The target is a bacterial glycosyltransferase, or possibly one domain of it, from the broad class of enzymes that transfer sugars to other molecules. The binder is a nanobody, a single antibody domain with three variable loops, CDR1, CDR2 and CDR3. All structures and binding effects described here are computed, not measured.

Target sequence: MNKDVIKVFIGYDPVESIAWHAMTSSIYEKSTRPVAIIPVNIRNLKGIFTRDRDPKQSNEFSITRFLVPYLCGYEGFAIFFDCDMLLRVDIAEIFDVLDQQPKKALYVVKHTYEPRNDIKYLNTVQYKYPRKNWSSVVLWDCGHKKNHILTSDFVNHASPMDLHRFTWLDDDEIGELDVRWNWLVGEYDSPPNDVKNIHWTVGGPYFDEYKNSDFSDEWFSQKDRFNFCQQRPKS

Starting nanobody: QLQLVESGGGLVQAGGSMRLSCAASGTIDLYTMGWHRQAPGKQRELVAKILLSYIKYDDSVKGRFTISRDNTKNTVYLQMNSLKVEDTAVYYCAATEAGPGGKTYWGQGTQVTVSS

Backbone model:
Amino acid sequence: MNKDVIKVFIGYDPVESIAWHAMTSSIYEKSTRPVAIIPVNIRNLKGIFTRDRDPKQSNEFSITRFLVPYLCGYEGFAIFFDCDMLLRVDIAEIFDVLDQQPKKALYVVKHTYEPRNDIKYLNTVQYKYPRKNWSSVVLWDCGHKKNHILTSDFVNHASPMDLHRFTWLDDDEIGELDVRWNWLVGEYDSPPNDVKNIHWTVGGPYFDEYKNSDFSDEWFSQKDRFNFCQQRPKS
Amino acid sequence: QLQLVESGGGLVQAGGSMRLSCAASGTIDLYTMGWHRQAPGKQRELVAKILLSYIKYDDSVKGRFTISRDNTKNTVYLQMNSLKVEDTAVYYCAATEAGPGGKTYWGQGTQVTVSS
Repeated sequence: MNKDVIKVFIGYDPVESIAWHAMTSSIYEKSTRPVAIIPVNIRNLKGIFTRDRDPKQSNEFSITRFLVPYLCGYEGFAIFFDCDMLLRVDIAEIFDVLDQQPKKALYVVKHTYEPRNDIKYLNTVQYKYPRKNWSSVVLWDCGHKKNHILTSDFVNHASPMDLHRFTWLDDDEIGELDVRWNWLVGEYDSPPNDVKNIHWTVGGPYFDEYKNSDFSDEWFSQKDRFNFCQQRPKS
Repeated sequence: QLQLVESGGGLVQAGGSMRLSCAASGTIDLYTMGWHRQAPGKQRELVAKILLSYIKYDDSVKGRFTISRDNTKNTVYLQMNSLKVEDTAVYYCAATEAGPGGKTYWGQGTQVTVSS
């Protein structure tokens, strides 16, 4: 087993800040290894990320998620997650894919669904396009030579389609994670018992409109755990 | 290892147009392809570069020059319109490997002369 610290990047958007904290909490509670958990927050990227927000973006980290290899100095592995997620297993299990699929530039769940919902949380419009939701969970080989293309300059200027469709890679350089690593609540039905990572892609249970979504009890339980503070007993 | 051969240069009247081509000996998909120029007595300077859909131009050529690539032919083009005497230079094709320590491969250059 690799003894290095696991680097985890989680997209941060202030409109759902609580989601970032719940996802973070779910990761460090279950990890058998040290984790370094880093917010992908545009406010921390001055001088690195200079691009104006496209009105079609659903969140503030839509593009900055592609800075992960750059931020890691193009070395080692790192994992990116959207923030509207909850991990149910040891994050170290994600590396099991490397035994069966060596030498990929990155690993994603290769979703093939058609979006059922035209509107997401906060009335954000959902657009159809190829490889939708492939970039919401990414296991990166940051040292893979083809990922060197993802410089600050390139990420600031590349088309969103080039980034979200992974056009710098051939199809055989894109590895596949099991769907349990990116289970799309609101798009998929009949979740298996052993879902590993829950993704409220249409809107998290912390929004009033989605509070009764699949797995919502687990999210609120996680919130209660990270809100905990031991108090002195009253005399 | 990558070899680059420029063509299409020559003499052109101010206000005219010219197209440069750069044929590569191998796949250019992951190279930043570019055109540089060197005027007499000056340093070699970037004119335009292209990587996937990302294109950057020097300010002096914006709106007049267009870089493009055909990956199936391993060829990069520079369409030069509204040429000025100041555009007179040797034009070099460049291919730069992405990432830290990436090497740049250069063509031999092609002369472009713009007469008034």

Residues are numbered sequentially along each chain, without an antibody numbering scheme. The site on the target combines helix and loop residues. It offers the hydrophobic side chains of I149, F154 and W168, the acidic D153 and D162, and neighbours including Y74, K146, H148, T151 and H157.

The starting nanobody meets this surface mainly through CDR2, where L51 and L52 cover the hydrophobic residues while K49, S53 and Y54 engage the acids. Binder L30 in CDR1 lies against target K146. In CDR3, A98 rests on target H148 and I149, and P100 on target Y74.

## Trial 1: L52D and Y54F

The CDR2 substitutions L52D and Y54F together make the nanobody far less likely to bind, by the model. In the starting design, binder L52 nestles against target I149, F154 and W168. Binder Y54 lies along target D153, F154 and H157 and hydrogen bonds to D153.

The variant has no reliable placement on the target, so its contacts are unknown. Aspartate brings a charge to a hydrophobic patch, and phenylalanine lacks tyrosine's hydrogen-bonding hydroxyl. Either could hurt, and this trial cannot separate them. The starting design remains the running best.

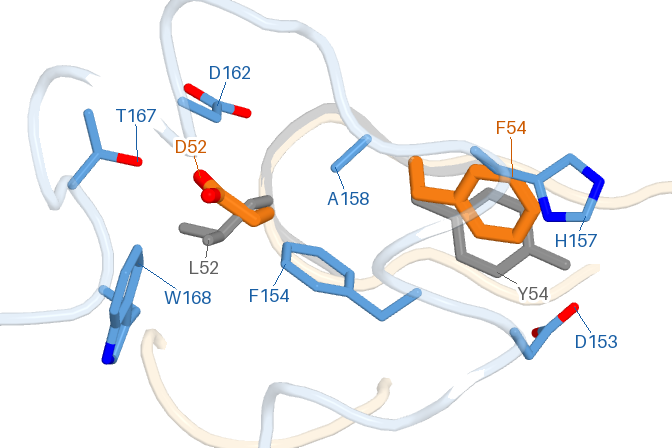
L52D and Y54F laid onto the earlier design's pose, with old side chains gray, new ones orange, and target residues including D153, F154, H157 and W168 blue. Throughout, dashed lines are the polar contacts of just the one model drawn; only those that persist from model to model count as bonds in the text.

## Trial 2: T32D

With T32D in CDR1, computed binding goes up. Neither the threonine nor the aspartate makes steady contact with the target, but binder Y54 gains a hydrogen bond to target H157. The aspartate may influence how the loops sit, although no direct contact explains the gain. D32 is carried forward in the new running best.

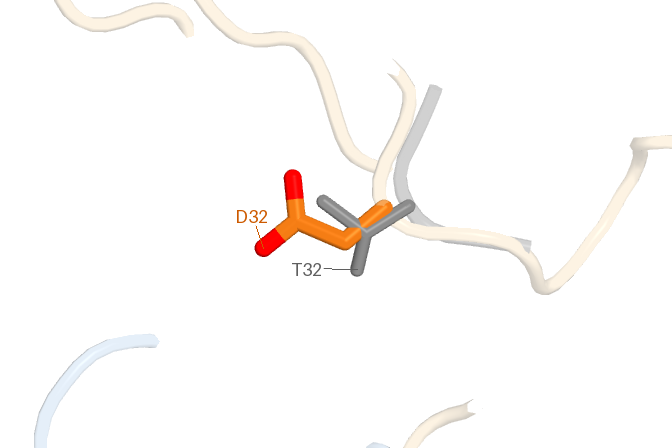
T32D, with no target residue close enough to be drawn.

## Trial 3: L52Y and S53G

Pairing L52Y with S53G is strongly disfavored by the calculation. Before the change, binder L52 contacts target I149, F154 and W168, while binder S53 hydrogen bonds to target D162 through both backbone and side chain. Afterwards the model cannot place the nanobody with confidence.

Tyrosine may be too bulky for the leucine's space, and glycine removes the serine hydroxyl while making the loop more flexible. Neither substitution can be singled out, and neither is kept.

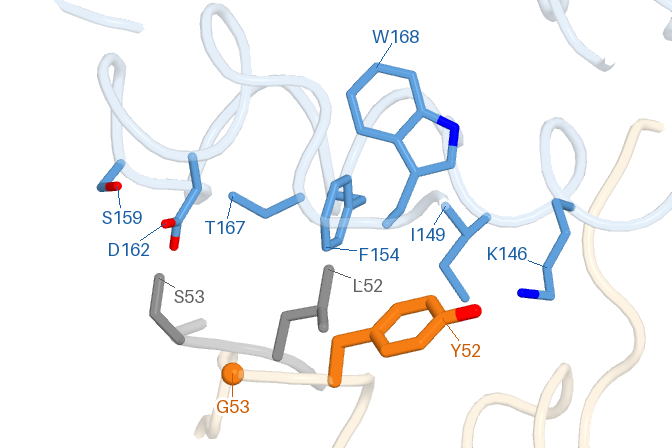
L52Y and S53G, with target residues including I149, F154, D162 and W168.

## Trial 4: L52D

On its own, L52D is predicted to be severely damaging. The leucine's fit against target I149, F154 and W168 gives way to an uncertain binding arrangement. Burying a carboxylate means stripping away its water, and these nonpolar side chains offer little in return, which is the likely problem. L52D could therefore account for the result of trial 1, though the effect of Y54F remains unknown. The running best keeps L52.

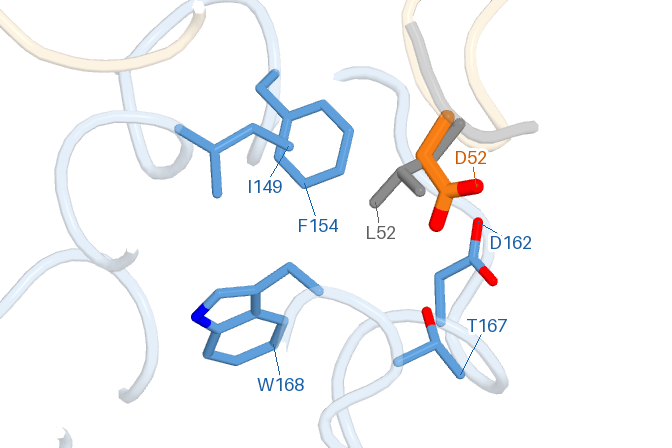
L52D laid onto the earlier design's pose, beside target I149, F154, D162, T167 and W168.

## Trial 5: K49Y

The predicted effect of K49Y in CDR2 is large and negative. Binder K49 forms a salt bridge with target D153, and with tyrosine in its place no dependable complex emerges. Lysine carries a positive charge at the end of a flexible chain, well suited to reaching an acid. A neutral, rigid ring cannot reproduce that pairing, which probably explains the loss. K49 stays.

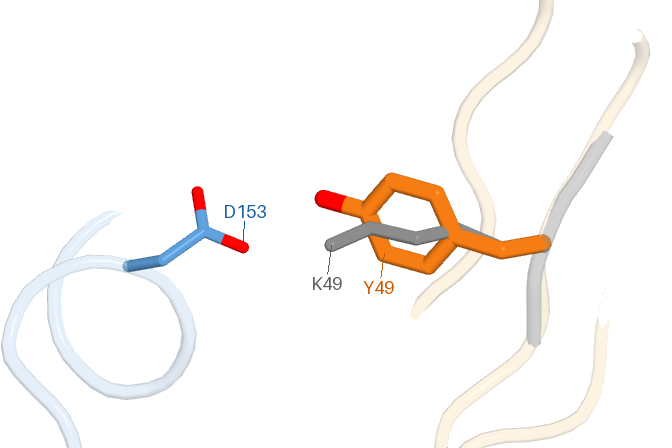
K49Y laid onto the earlier design's pose, next to target D153.

## Trial 6: L51F and S53R

Computed binding falls sharply when L51F and S53R are made together. In the running best, binder L51 sits against target I149 and F154, and binder S53 hydrogen bonds to target D162. The variant's position is too uncertain to assign contacts.

Both replacements look chemically compatible, with an aromatic ring facing hydrophobic residues and a positive charge facing an acid. Both are also larger, so crowding is a plausible cause, though either one might be responsible. The pair is dropped.

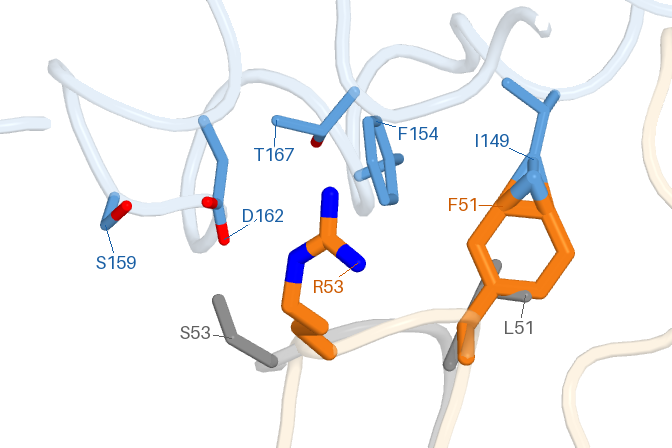
L51F and S53R, with target I149, F154, S159, D162 and T167.

## Trial 7: L51A

L51A leaves the nanobody much less likely to bind, by the model. Leucine reaches target I149 and F154, whereas the alanine variant settles into no trustworthy pose. Alanine is still nonpolar, but its methyl group is probably too short to fill the space. The running best retains L51.

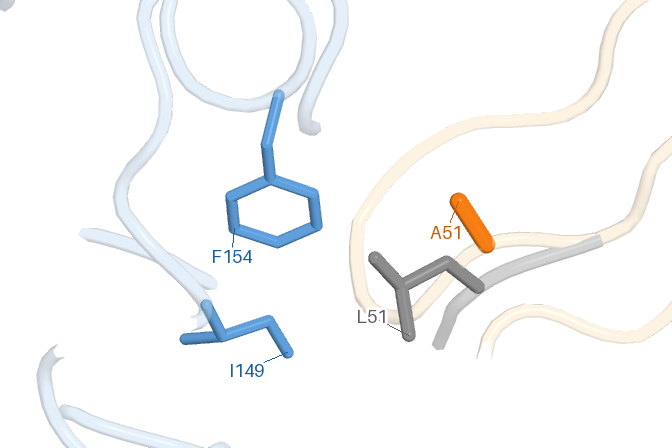
L51A laid onto the earlier design's pose, facing target I149 and F154.

## Trial 8: Y54K

The calculation heavily disfavors Y54K. In the running best, binder Y54 hydrogen bonds to target D153 and H157 and lies against both, as well as target F154. With lysine, the model finds no convincing way to dock the nanobody. A positive charge near target D153 might seem attractive, but a flexible chain apparently cannot replace the broad ring and its hydroxyl. Y54 is kept.

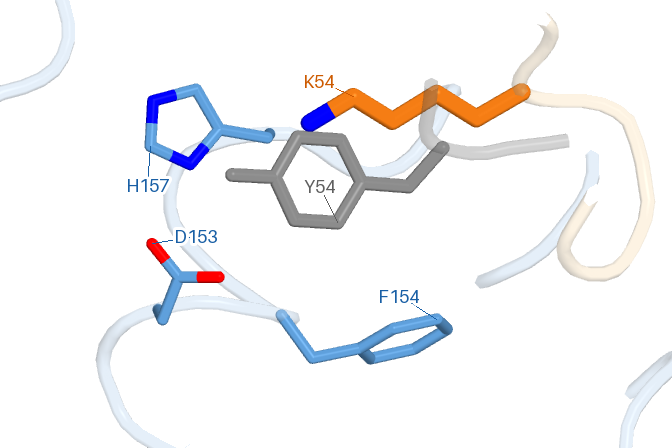
Y54K, with target D153, F154 and H157.

## Trial 9: Y54N

Y54N also has a strongly negative predicted effect. Again, the tyrosine's contacts with target D153, F154 and H157 give way to an unresolved interface. Asparagine can form hydrogen bonds, but it is much shorter and offers less surface. Together with Y54K, this suggests that polarity alone is insufficient and that the ring's shape and reach matter. The running best is unchanged.

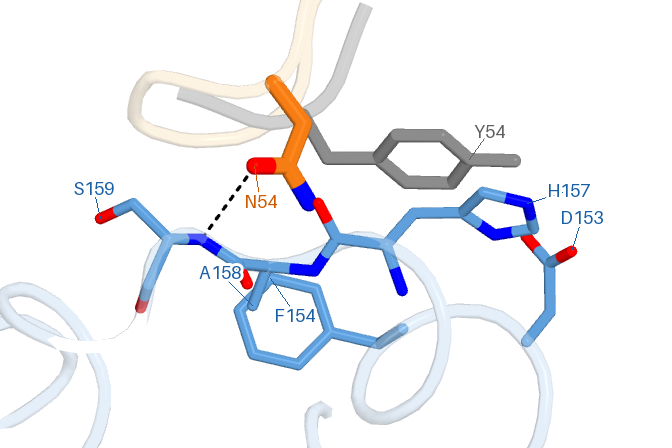
Y54N, with target D153, F154, H157, A158 and S159.

## Trial 10: D32S

After D32S, computed binding goes down. Serine, like aspartate, has no steady contact with the target, but the hydrogen bond from binder Y54 to target H157 disappears. This mirrors trial 2: the bond is present with aspartate and absent with threonine or serine. The pattern supports an indirect role for position 32 without revealing the mechanism. D32 stays.

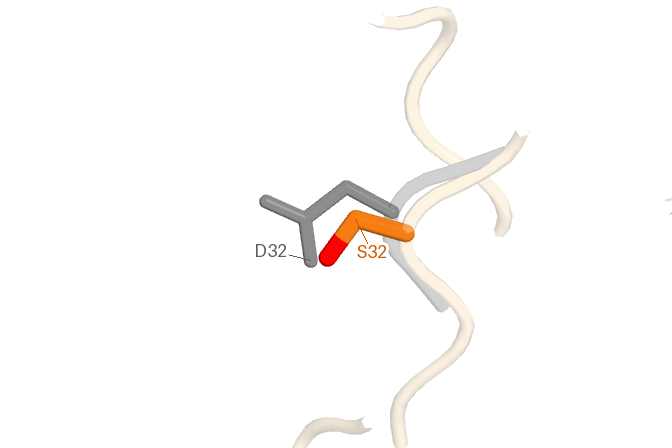
D32S, with no target residue near enough to appear.

## Trial 11: A98G

In CDR3, A98G is predicted to be advantageous. Alanine rests against target H148 and I149, whereas glycine only grazes target H148 and T151. Binder D32 also now lies near target D153, a meeting of like charges that would ordinarily be unfavorable.

These contacts do not explain the improvement. One possibility is that glycine lets the loop adopt a more comfortable backbone shape. G98 joins D32 in the running best.

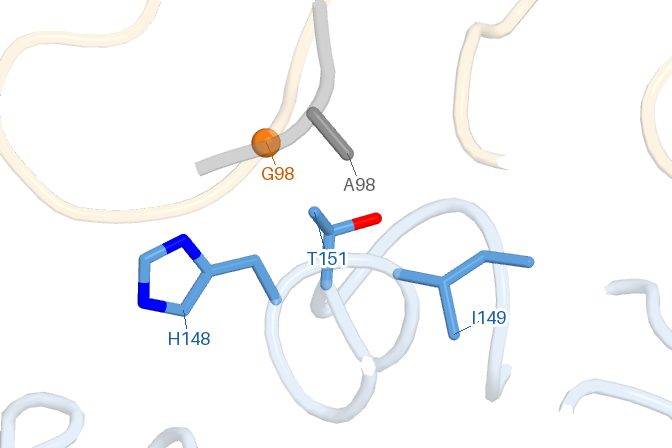
A98G, with target H148, I149 and T151.

## Trial 12: L52D

Tried now in the design carrying G98, L52D again sends computed binding steeply down. Binder L52 still contacts target I149, F154 and W168 in the running best, and the aspartate variant again cannot be positioned reliably. The change in CDR3 evidently does not compensate for a charge at this patch, so L52 remains.

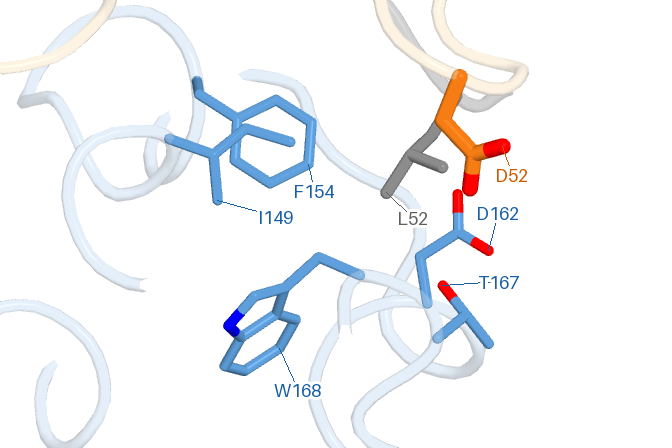
L52D laid onto the earlier design's pose, among target I149, F154, D162, T167 and W168.

## Trial 13: L52Q

L52Q is predicted to be highly damaging. No well-defined interface replaces the leucine's contacts with target I149, F154 and W168. Glutamine is polar but neutral, so charge cannot be the whole difficulty at position 52. The likelier reading is that this spot needs a nonpolar side chain of about leucine's size, which also fits the tyrosine-containing variant in trial 3. The substitution is discarded.

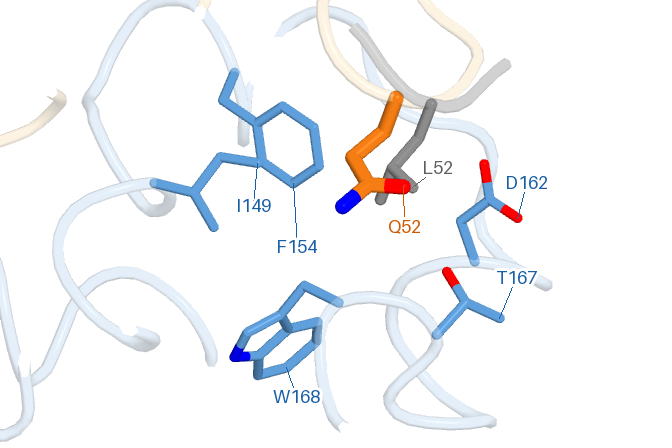
L52Q, with target I149, F154, D162, T167 and W168.

## Trial 14: L30N and G98A

Combining L30N with the reversion G98A makes binding far less likely, by the model. Binder N30 lies against target K146, as the leucine did. The restored A98 contacts target I149 in place of glycine's light touch on target H148 and T151, and binder D32 is no longer close to target D153.

These modest shifts do not account for so large a drop. The reversion undoes an earlier gain, and asparagine may suit the hydrocarbon stem of target K146 less well than leucine, but their shares are unknown. L30 and G98 are retained.

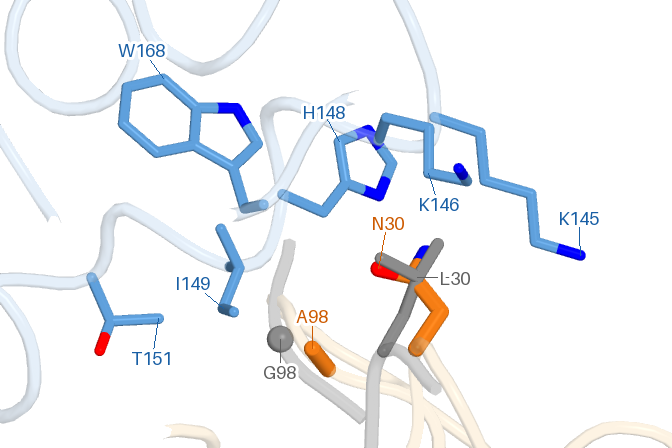
L30N and G98A, with target residues including K146, H148, I149 and T151.

## Trial 15: Y31L and L51Q

Y31L in CDR1 and L51Q in CDR2 are together favored by the calculation. Position 31 has no steady target contact before or after, and Q51 keeps the leucine's contacts with target I149 and F154. Elsewhere, binder L30 now reaches target I149 and W168, while binder S53 loses its backbone hydrogen bond to target D162 and binder Y54 loses contact with target F154.

Glutamine may be long enough to fill space that alanine could not, and the wider hydrophobic contact of L30 may outweigh the losses. Neither substitution is tested alone, so the credit belongs to the pair. Both enter the running best.

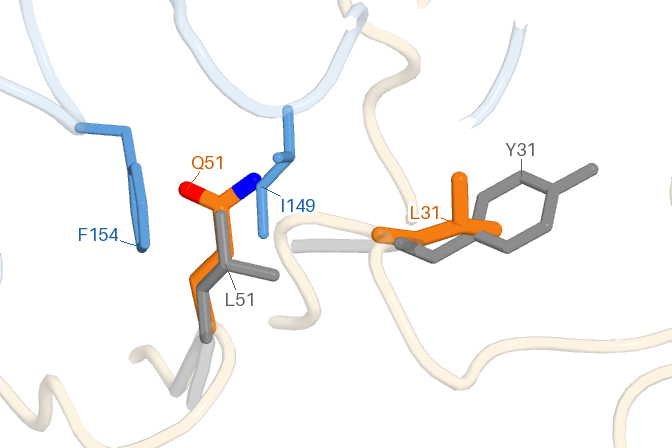
Y31L and L51Q, with target I149 and F154.

## Trial 16: L30V

The predicted effect of L30V is negative. Valine touches the same target residues as leucine: K146, I149 and W168. Binder Y54 recovers a hydrogen bond to target D153 and contact with target D153 and F154, which the running best by now lacks. Binder D32 is no longer near target D153, and binder P100 loses contact with target H148.

Several of these changes look helpful, so the contacts give no clear explanation. The shorter valine may simply fit less snugly. L30 stays.

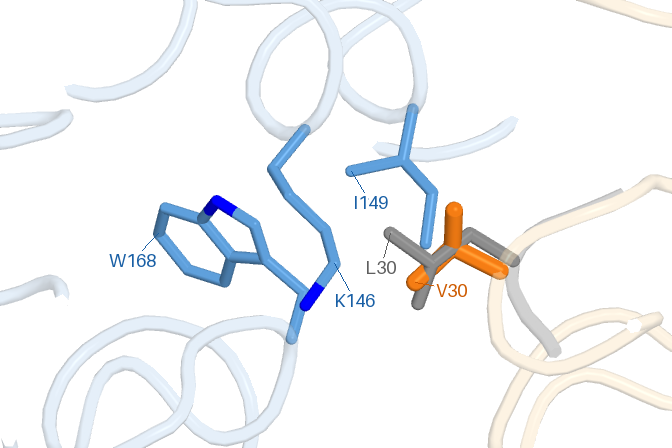
L30V, with target K146, I149 and W168.

## The final design

The best design overall comes from trial 15 and carries Y31L, T32D, L51Q and A98G. By the model, it is far more likely to bind than the starting nanobody, and its interface is predicted with confidence.

Final nanobody: QLQLVESGGGLVQAGGSMRLSCAASGTIDLLDMGWHRQAPGKQRELVAKIQLSYIKYDDSVKGRFTISRDNTKNTVYLQMNSLKVEDTAVYYCAATEGGPGGKTYWGQGTQVTVSS

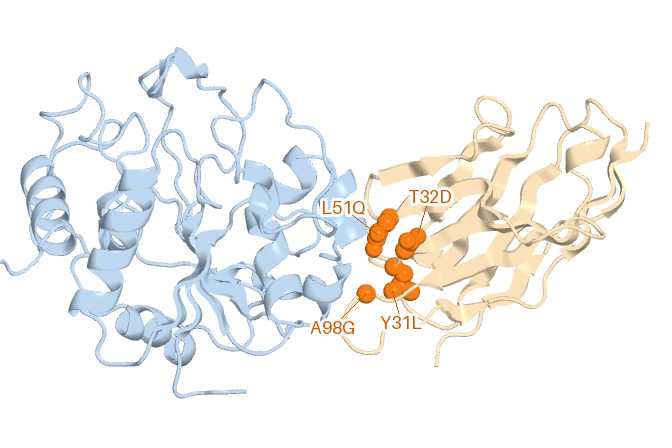
The whole final complex, with the target pale blue, the binder pale orange and the side chains that differ from the start shown as orange spheres.

## What this target wants from a binder

The predictions favor an interface carried by CDR2, with a hydrophobic centre and polar partners for the target's acids. Binder position 52 suits leucine, set against target I149, F154 and W168. Lysine at 49 pairs with target D153, serine at 53 hydrogen bonds to target D162, and tyrosine at 54 rests on target H157. Position 51 appears to need enough length to reach target I149 and F154, supplied by leucine or, alongside L31, by glutamine.

Around that centre, the calculations prefer leucine at binder position 30, covering target K146, I149 and W168. They also favor aspartate at 32 and glycine at 98, for reasons that direct contacts do not reveal. Binder P100 contacts target Y74 and H148, but its importance is untested.

The changes to avoid, by these predictions, are a polar or charged residue at 52, loss of the lysine at 49, a very short side chain at 51, a non-aromatic polar residue at 54 and a shorter side chain at 30. Aromatic residues at 51 or 52, and glycine or arginine at 53, also call for caution, although each is disfavored only as part of a pair.